Mutations in a minibinder designed against RecX

The target is the regulatory protein RecX from Eubacteriales: MDIKDTALKYLASRARTRGEMAKHLREKGFEQEEIQETIQRLEQLHYLDDMDYCLRYFEYAFGKGRGTLRAKRELEEKGVSREIIQIAFEEYEAEESELERARQQAAKIAAGKEPDRKLMGKIGRRLTTMGYSSDVIYQVIGSYMRNDYE

The starting binder has 67 residues: MSAREEFERRDRELRDQFKALSDAYREFKKRAAGATSEEEKAANAEEKQRFDERFDYLVDQFFRLPQ

Predicted structure:
Amino acid sequence: MDIKDTALKYLASRARTRGEMAKHLREKGFEQEEIQETIQRLEQLHYLDDMDYCLRYFEYAFGKGRGTLRAKRELEEKGVSREIIQIAFEEYEAEESELERARQQAAKIAAGKEPDRKLMGKIGRRLTTMGYSSDVIYQVIGSYMRNDYE
Amino acid sequence: MSAREEFERRDRELRDQFKALSDAYREFKKRAAGATSEEEKAANAEEKQRFDERFDYLVDQFFRLPQ
């Protein structure tokens, strides 16, 4: 099967990033120069679009309650360059801020429980795993301690 | 040093410590996801326990700020 047919078959199931396509074609044994030419052609034809992929991925990841650090890391693992990820994030129009999303996740963890130091520790660890920045987590925990206990 | 200046200094220190801890924990979770042997999983459980204790410590320092 030639490189074009291989690439189009790989795209048939779902959208792919440039990096995913490059890896797939390498694993199929195609030469790097031919791979690069094919990827450039697929981009020109709009079959590959890492910018659009990132925008759609942010919507998906944030809808699942993930923070920005995790979403960016997952895009890197899918072979998107850090430059494109940053540009896409700057252009992404979120309905809610990362702080607002983090507060919603913290509220779910805290639902029906008395806020105490142990619960705040759990919130911190959970938000870290979800990919929220340390600055956002600090603000969320601080608001529980300063505002809810006055 | 004023009470406000001391609070701001302490708050800045805690933010830095929280950042360092969160970064280390995130890297740990990434490494731990690749564990396949029971030895690796047991070692990861011990390391996670130490991270849990460090988070609890930093939260405790938070409760001390408004003094």

All structures, and all judgments of whether binding rises, falls or holds, are computed rather than measured.

The first candidate has alanine in place of binder Asp11, glutamine in place of Lys30, phenylalanine in place of Asp56 and methionine in place of Phe62. Asp11 hydrogen-bonds to target Tyr138, Lys30 touches target Arg73, Asp56 pairs with target Arg125, and Phe62 covers target Tyr138, Ile141, Gly142 and Met145. Following these mutations, the predicted complex is far less stable. No reliable pose emerges, and no single mutation can be blamed.

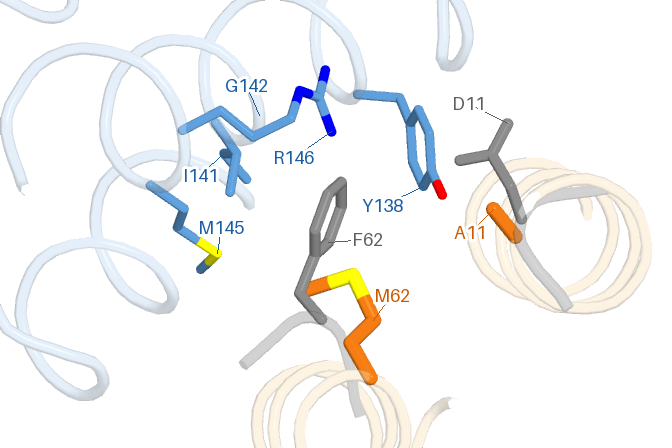
Methionine in place of Phe62 and alanine in place of Asp11, overlaid near target Tyr138 and Met145, with old side chains gray, new ones orange and target residues blue. Here and below, any dashes link polar atoms that lie close in one sampled model; some don't hold up in repeat predictions, and the text doesn't count them.

The next candidate has glutamine in place of Asp52, which forms a salt bridge with target Arg125. This renders the modelled binder far less sticky. Its placement becomes uncertain, and since glutamine is neutral, the lost charge pairing is the likely cause.

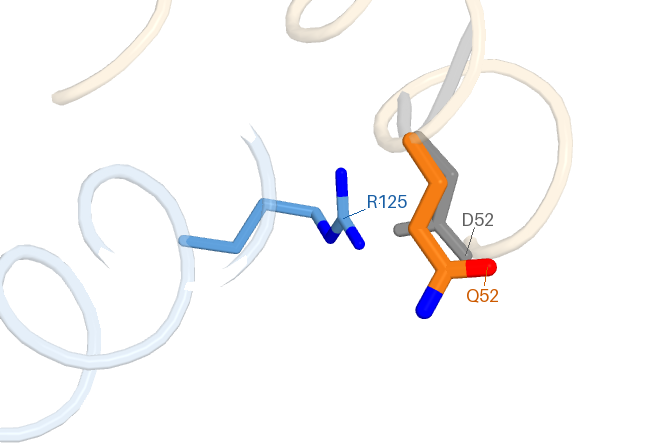
Glutamine in place of Asp52, overlaid near target Arg125.

Alanine in place of Leu14 comes with arginine in place of Lys29. Leu14 rests on target Tyr138, while Lys29 grazes target Thr129. With this pair, predicted binding gets worse. The pose is unresolved; alanine may cover the tyrosine ring poorly, but its effect is not isolated.

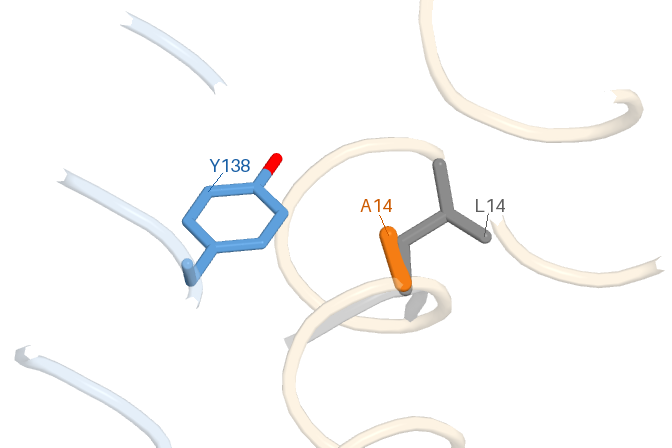
Alanine in place of Leu14, with target Tyr138.

Another candidate has glutamine in place of both Phe18 and Phe62, leucine in place of Val59 and tyrosine in place of Phe63. Phe18 and Phe62 share target Tyr138 and Ile141, while Val59 and Phe63 share target Arg117. Computed binding is far worse than that of the starting design. No dependable pose remains, plausibly because polar amides replace two rings on a hydrophobic patch.

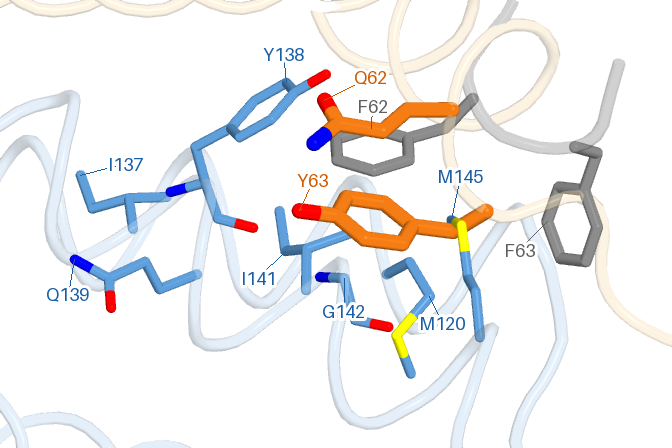
Tyrosine in place of Phe63 and glutamine in place of Phe62, overlaid near target Tyr138, Ile141 and Met145.

Glutamine in place of Arg15 accompanies tyrosine in place of Asp52. The original residues contact target Tyr138 and Arg125, respectively. After these mutations, the modelled complex is much less stable. The binder cannot be placed reliably, which again fits a need for the Asp52 salt bridge.

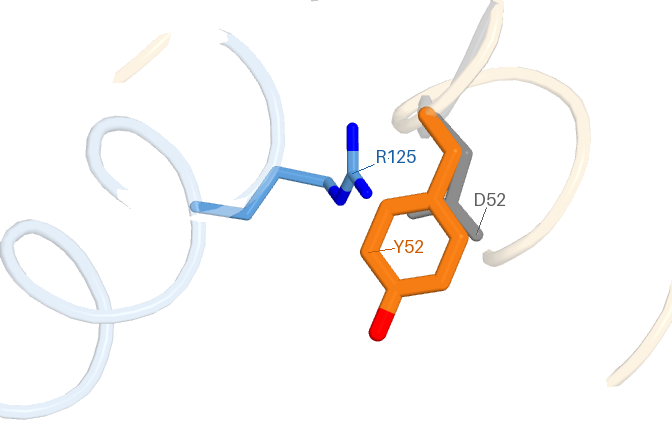
Tyrosine in place of Asp52, overlaid near target Arg125.

The binder's first helix next receives asparagine in place of both Asp11 and Arg15, isoleucine in place of Phe18 and arginine in place of Lys19. The first three original residues touch target Tyr138, and Lys19 touches target Ser134. The set is predicted to make the binder far less sticky. Without a trustworthy pose, disrupted packing around that tyrosine is only a possible explanation.

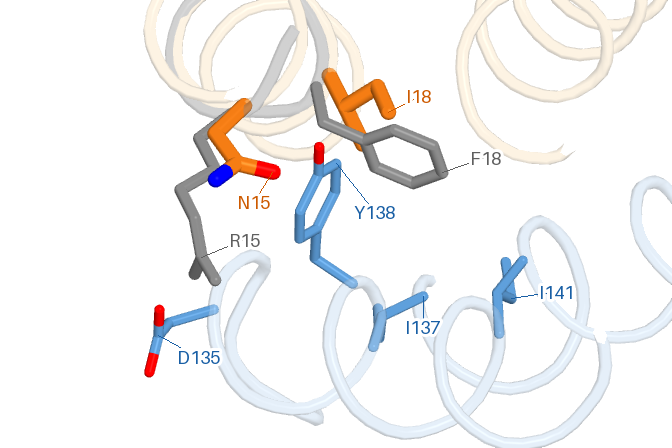
Isoleucine in place of Phe18 and asparagine in place of Arg15, overlaid near target Asp135, Tyr138 and Ile141.

Glutamine in place of Arg15, which lies against target Tyr138, is now paired with histidine in place of Lys29, which grazes target Thr129. Here, expected binding stays about where it was, and the starting design is retained. Gln15 preserves the tyrosine contact, while His29 and Tyr25 meet target Thr129. This tolerance suggests that Tyr52 caused the earlier loss alongside Gln15.

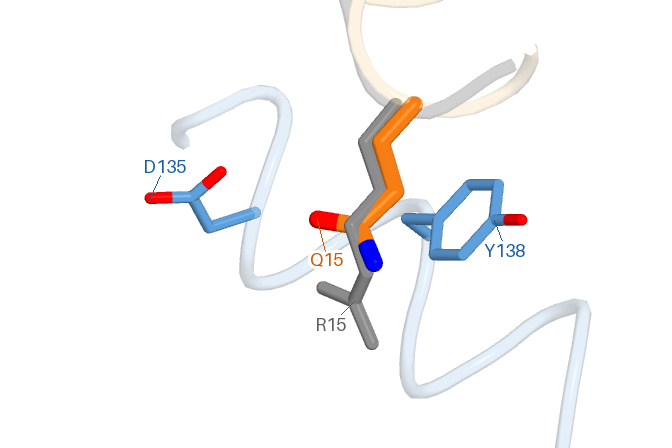
Glutamine in place of Arg15, with target Asp135 and Tyr138.

The next candidate has asparagine in place of Arg15, isoleucine in place of Lys30, glutamine in place of Asp56 and leucine in place of Phe63. The original residues' target partners are, in order, Tyr138, Arg73, Arg125, and Arg117 with Met145. Predicted binding falls far below that of the best design so far. The pose is uncertain, and losing a salt bridge and an aromatic ring may both matter.

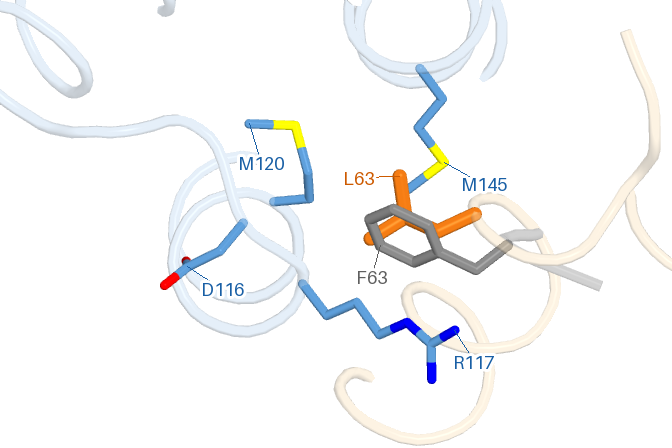
Leucine in place of Phe63, overlaid near target Arg117 and Met145.

Arginine in place of Pro66 alters a position with no consistent target contact. Following this mutation, the predicted complex is far more stable, and the candidate becomes the best design so far. Arg66 lies against target Met145. Its long side chain probably adds packing, and removing proline may also steady the end of the binder's second helix.

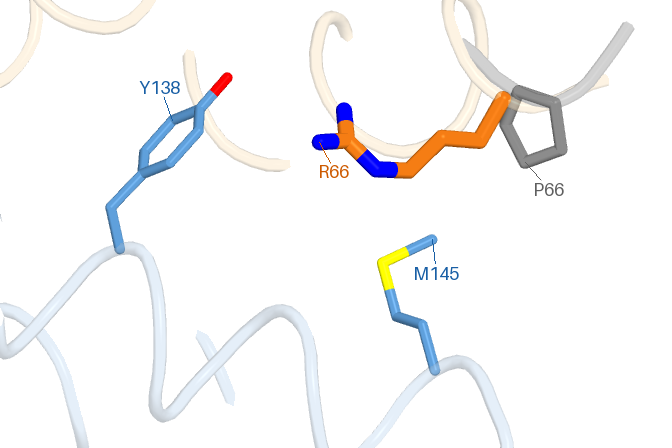
Arginine in place of Pro66, with target Tyr138 and Met145.

On that background, leucine in place of Lys29 joins tyrosine in place of Phe63. Lys29 brushes target Thr129, and Phe63 contacts target Arg117 and Met145. The pair renders the modelled binder stickier and is carried forward. Leu29 settles against target Thr129, Tyr63 retains target Arg117, and binder Ala3, Arg4 and Phe7 now engage target Tyr149. The broader interface may explain the gain.

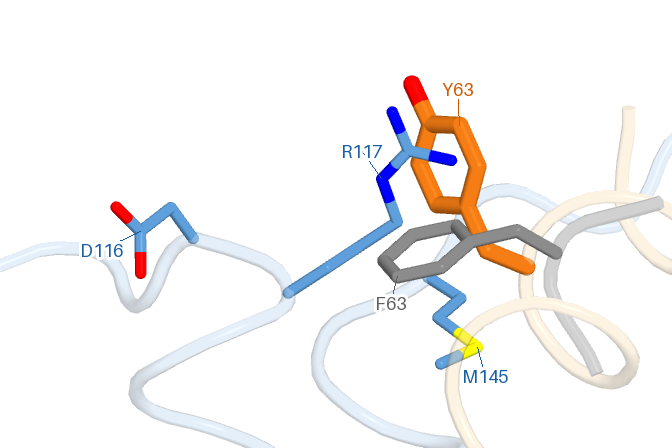
Tyrosine in place of Phe63, with target Arg117 and Met145.

A reversion puts phenylalanine in place of Tyr63, which rests on target Arg117. With this change, computed binding gets worse, so tyrosine stays. Phe63 touches target Asp116, Arg117, Met120 and Met145, so contacts alone do not explain the loss. A polar tip may better suit this partly charged surface.

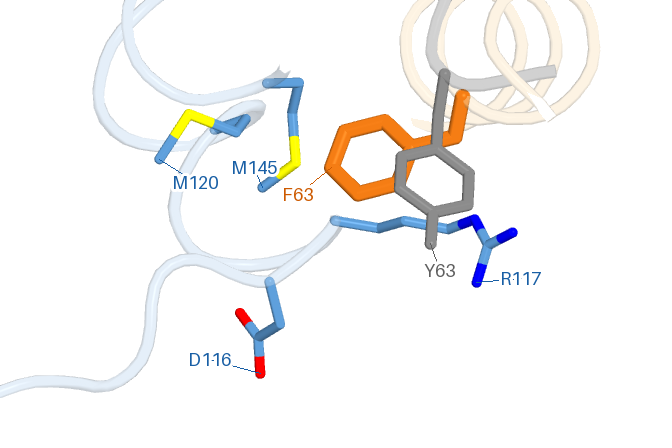
Phenylalanine in place of Tyr63, with target Asp116, Arg117, Met120 and Met145.

Tryptophan in place of Phe18 is combined with phenylalanine in place of Asp56. Phe18 sits on target Ile137, Tyr138 and Ile141, and Asp56 pairs with target Arg125. Predicted binding is far worse than that of the best design so far. The binder adopts a different pose, with Trp18 reaching target Gly142 and Met145 and Phe56 finding no lasting partner. Either the larger ring or the lost salt bridge could be responsible.

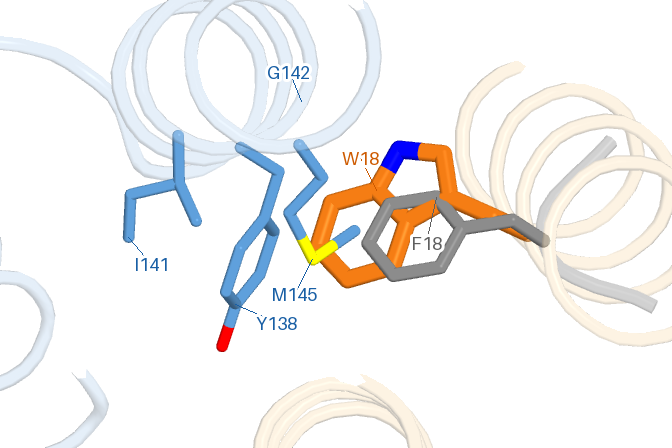
Tryptophan in place of Phe18, overlaid near target Tyr138, Ile141 and Met145.

Isoleucine in place of Ser22 comes with glycine in place of Lys30. Ser22 only skims target Thr128 and Ser134, as Lys30 now does target Arg73. After these mutations, the modelled complex is more stable, and both are kept. Ile22 fits against target Thr128, Ser134 and Ile137, Gly30 has no regular partner, and Phe18 loses target Ile141. Fuller packing at position 22 is a plausible reason, though it is not tested alone.

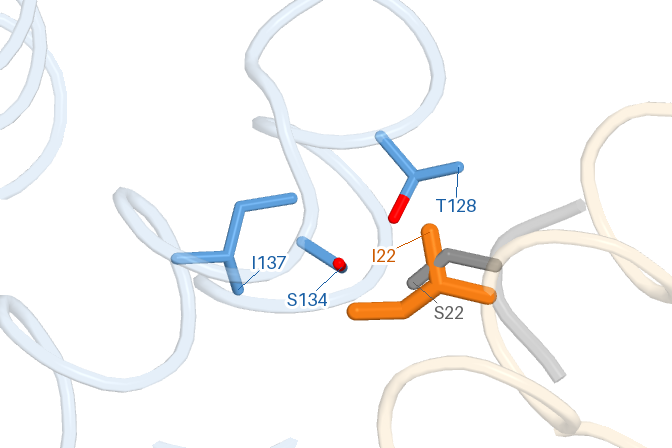
Isoleucine in place of Ser22, with target Thr128, Ser134 and Ile137.

The next candidate has threonine in place of Arg4, which hydrogen-bonds to the backbone of target Tyr149, and glutamine in place of Tyr25, which covers target Arg125 and Thr128. The binder is predicted to be about as sticky as before, and neither mutation is kept. Thr4 loses the bond and Gln25 makes only glancing contact. Binder Phe55 gains target Gly121 and Ile141, perhaps compensating.

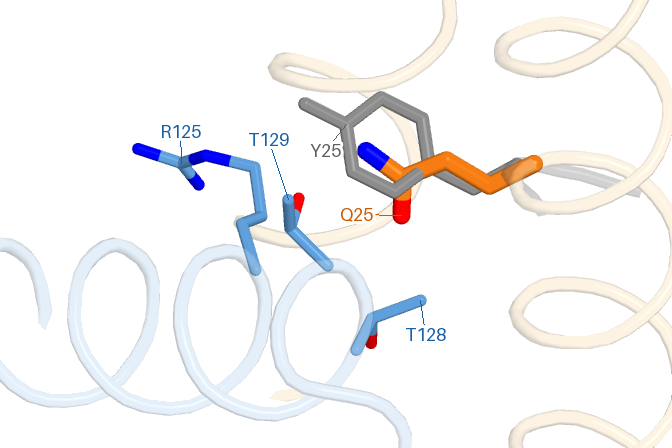
Glutamine in place of Tyr25, with target Arg125 and Thr128.

Isoleucine in place of Arg4 and glycine in place of Tyr25 revisit those sites, alongside glutamate in place of Asp52 and alanine in place of Gln67. Asp52 pairs with target Arg125, and Gln67 brushes target Arg146. For this set, expected binding gets far worse. Ile4, Gly25 and Ala67 lack persistent contacts, while Glu52 touches target Arg125 without a salt bridge. The bridge may require aspartate's shorter reach, although glycine could also weaken the first helix.

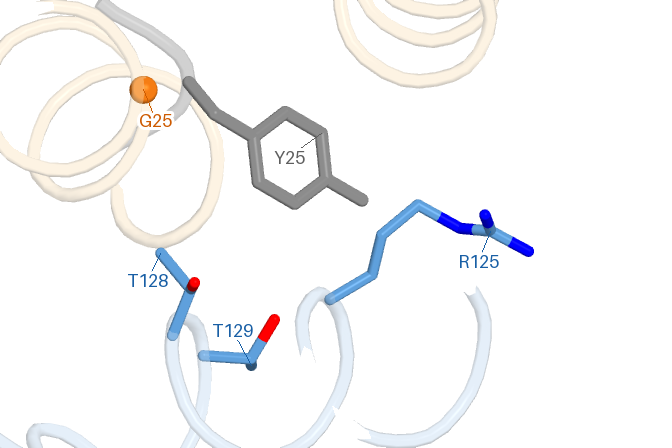
Glycine in place of Tyr25, with target Arg125 and Thr128.

Another candidate has tryptophan in place of Phe18, leucine in place of Gly34, glutamate in place of Asp56 and methionine in place of Phe62. Both phenylalanines touch the patch around target Tyr138, Asp56 pairs with target Arg125, and Gly34 has no regular partner. Predicted binding is better than that of the best design so far, and all four are adopted. Trp18 and Met62 share target Tyr138 and Ile141, Met62 retains target Met145, Glu56 rests on target Lys118, and Leu34 stays off the interface. Flexible methionine may accommodate the larger ring. Neither Trp18 nor loss of the Asp56 bridge is therefore necessarily harmful.

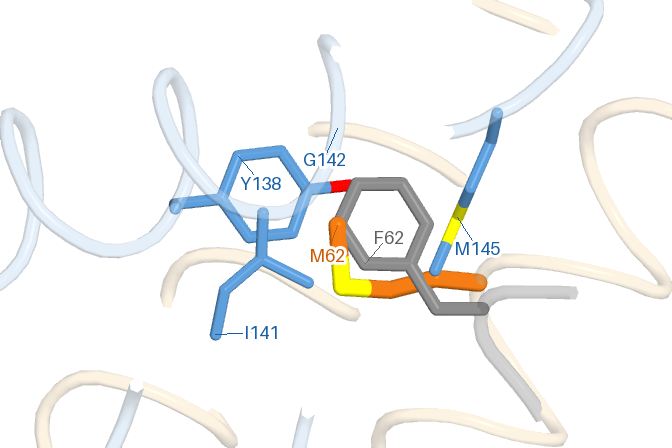
Methionine in place of Phe62, with target Tyr138, Ile141 and Met145.

Lysine in place of Ala3 changes a residue lying against target Tyr149. Following this mutation, the computed complex is about equally stable, and alanine stays. Lys3 keeps the contact while Arg4 loses its hydrogen bond, suggesting that this bond contributes little.

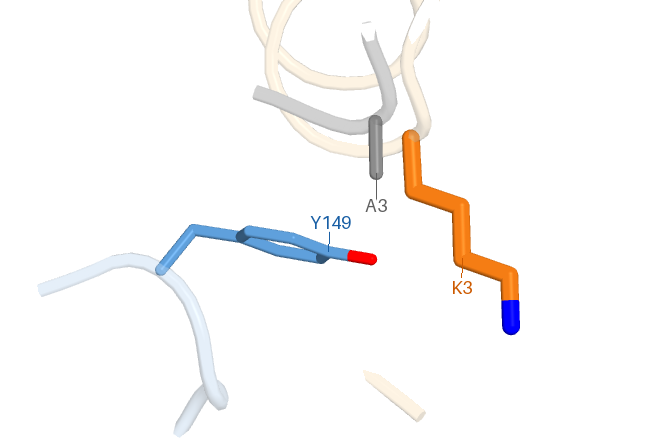
Lysine in place of Ala3, with target Tyr149.

Arginine in place of Tyr63 accompanies asparagine in place of Arg66. Both original residues touch target Met145, with Tyr63 also on target Arg117 and Arg66 on target Asn147. The pair leaves the modelled binder about as sticky and is not adopted. Both new residues keep only target Met145. New salt bridges, from Arg15 to target Asp135 and Glu56 to target Arg117, may offset the lost contacts.

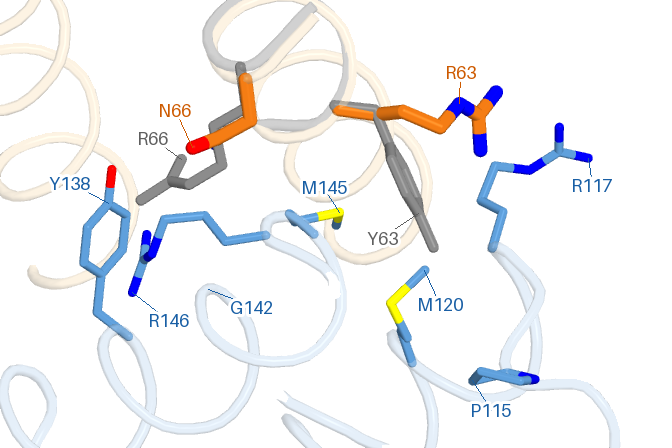
Arginine in place of Tyr63 and asparagine in place of Arg66, with target Arg117 and Met145.

The best design overall carries Trp18, Ile22, Leu29, Gly30, Leu34, Glu56, Met62, Tyr63 and Arg66. It has a confidently modelled interface and is predicted to bind far better than the start: MSAREEFERRDRELRDQWKALIDAYREFLGRAALATSEEEKAANAEEKQRFDERFEYLVDQMYRLRQ

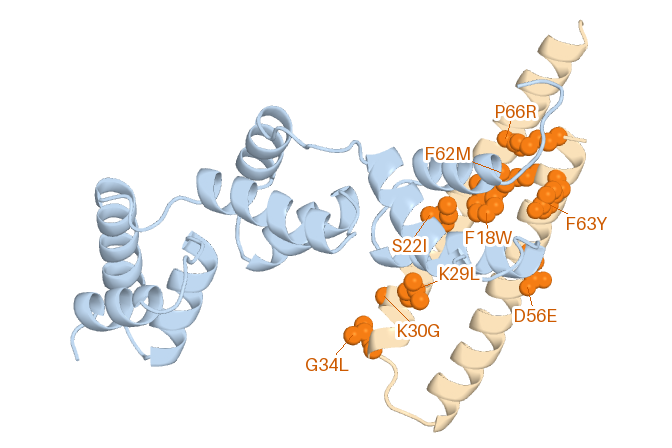
The whole final complex, with the target pale blue, the binder pale orange and side chains that differ from the start as orange spheres.

The predictions favor large hydrophobic side chains at binder positions 18 and 62 over target Tyr138 and Ile141, with binder Asp11 and Leu14 also enclosing the tyrosine. They favor Asp52 opposite target Arg125, supported by binder Phe55, and the best design retains Val59 and Asp60 against target Arg117. Arginine is strongly preferred to proline at position 66, and tyrosine is preferred to phenylalanine at 63, although Arg63 with Asn66 does about as well. A branched hydrophobic residue at 22 appears useful, while positions 3 and 4 tolerate some change.

The predictions argue most clearly against replacing Asp52. With less certainty, because the mutations come in groups, they also disfavor glutamine at 18 and 62, alanine at 14, glycine at 25 and phenylalanine at 56.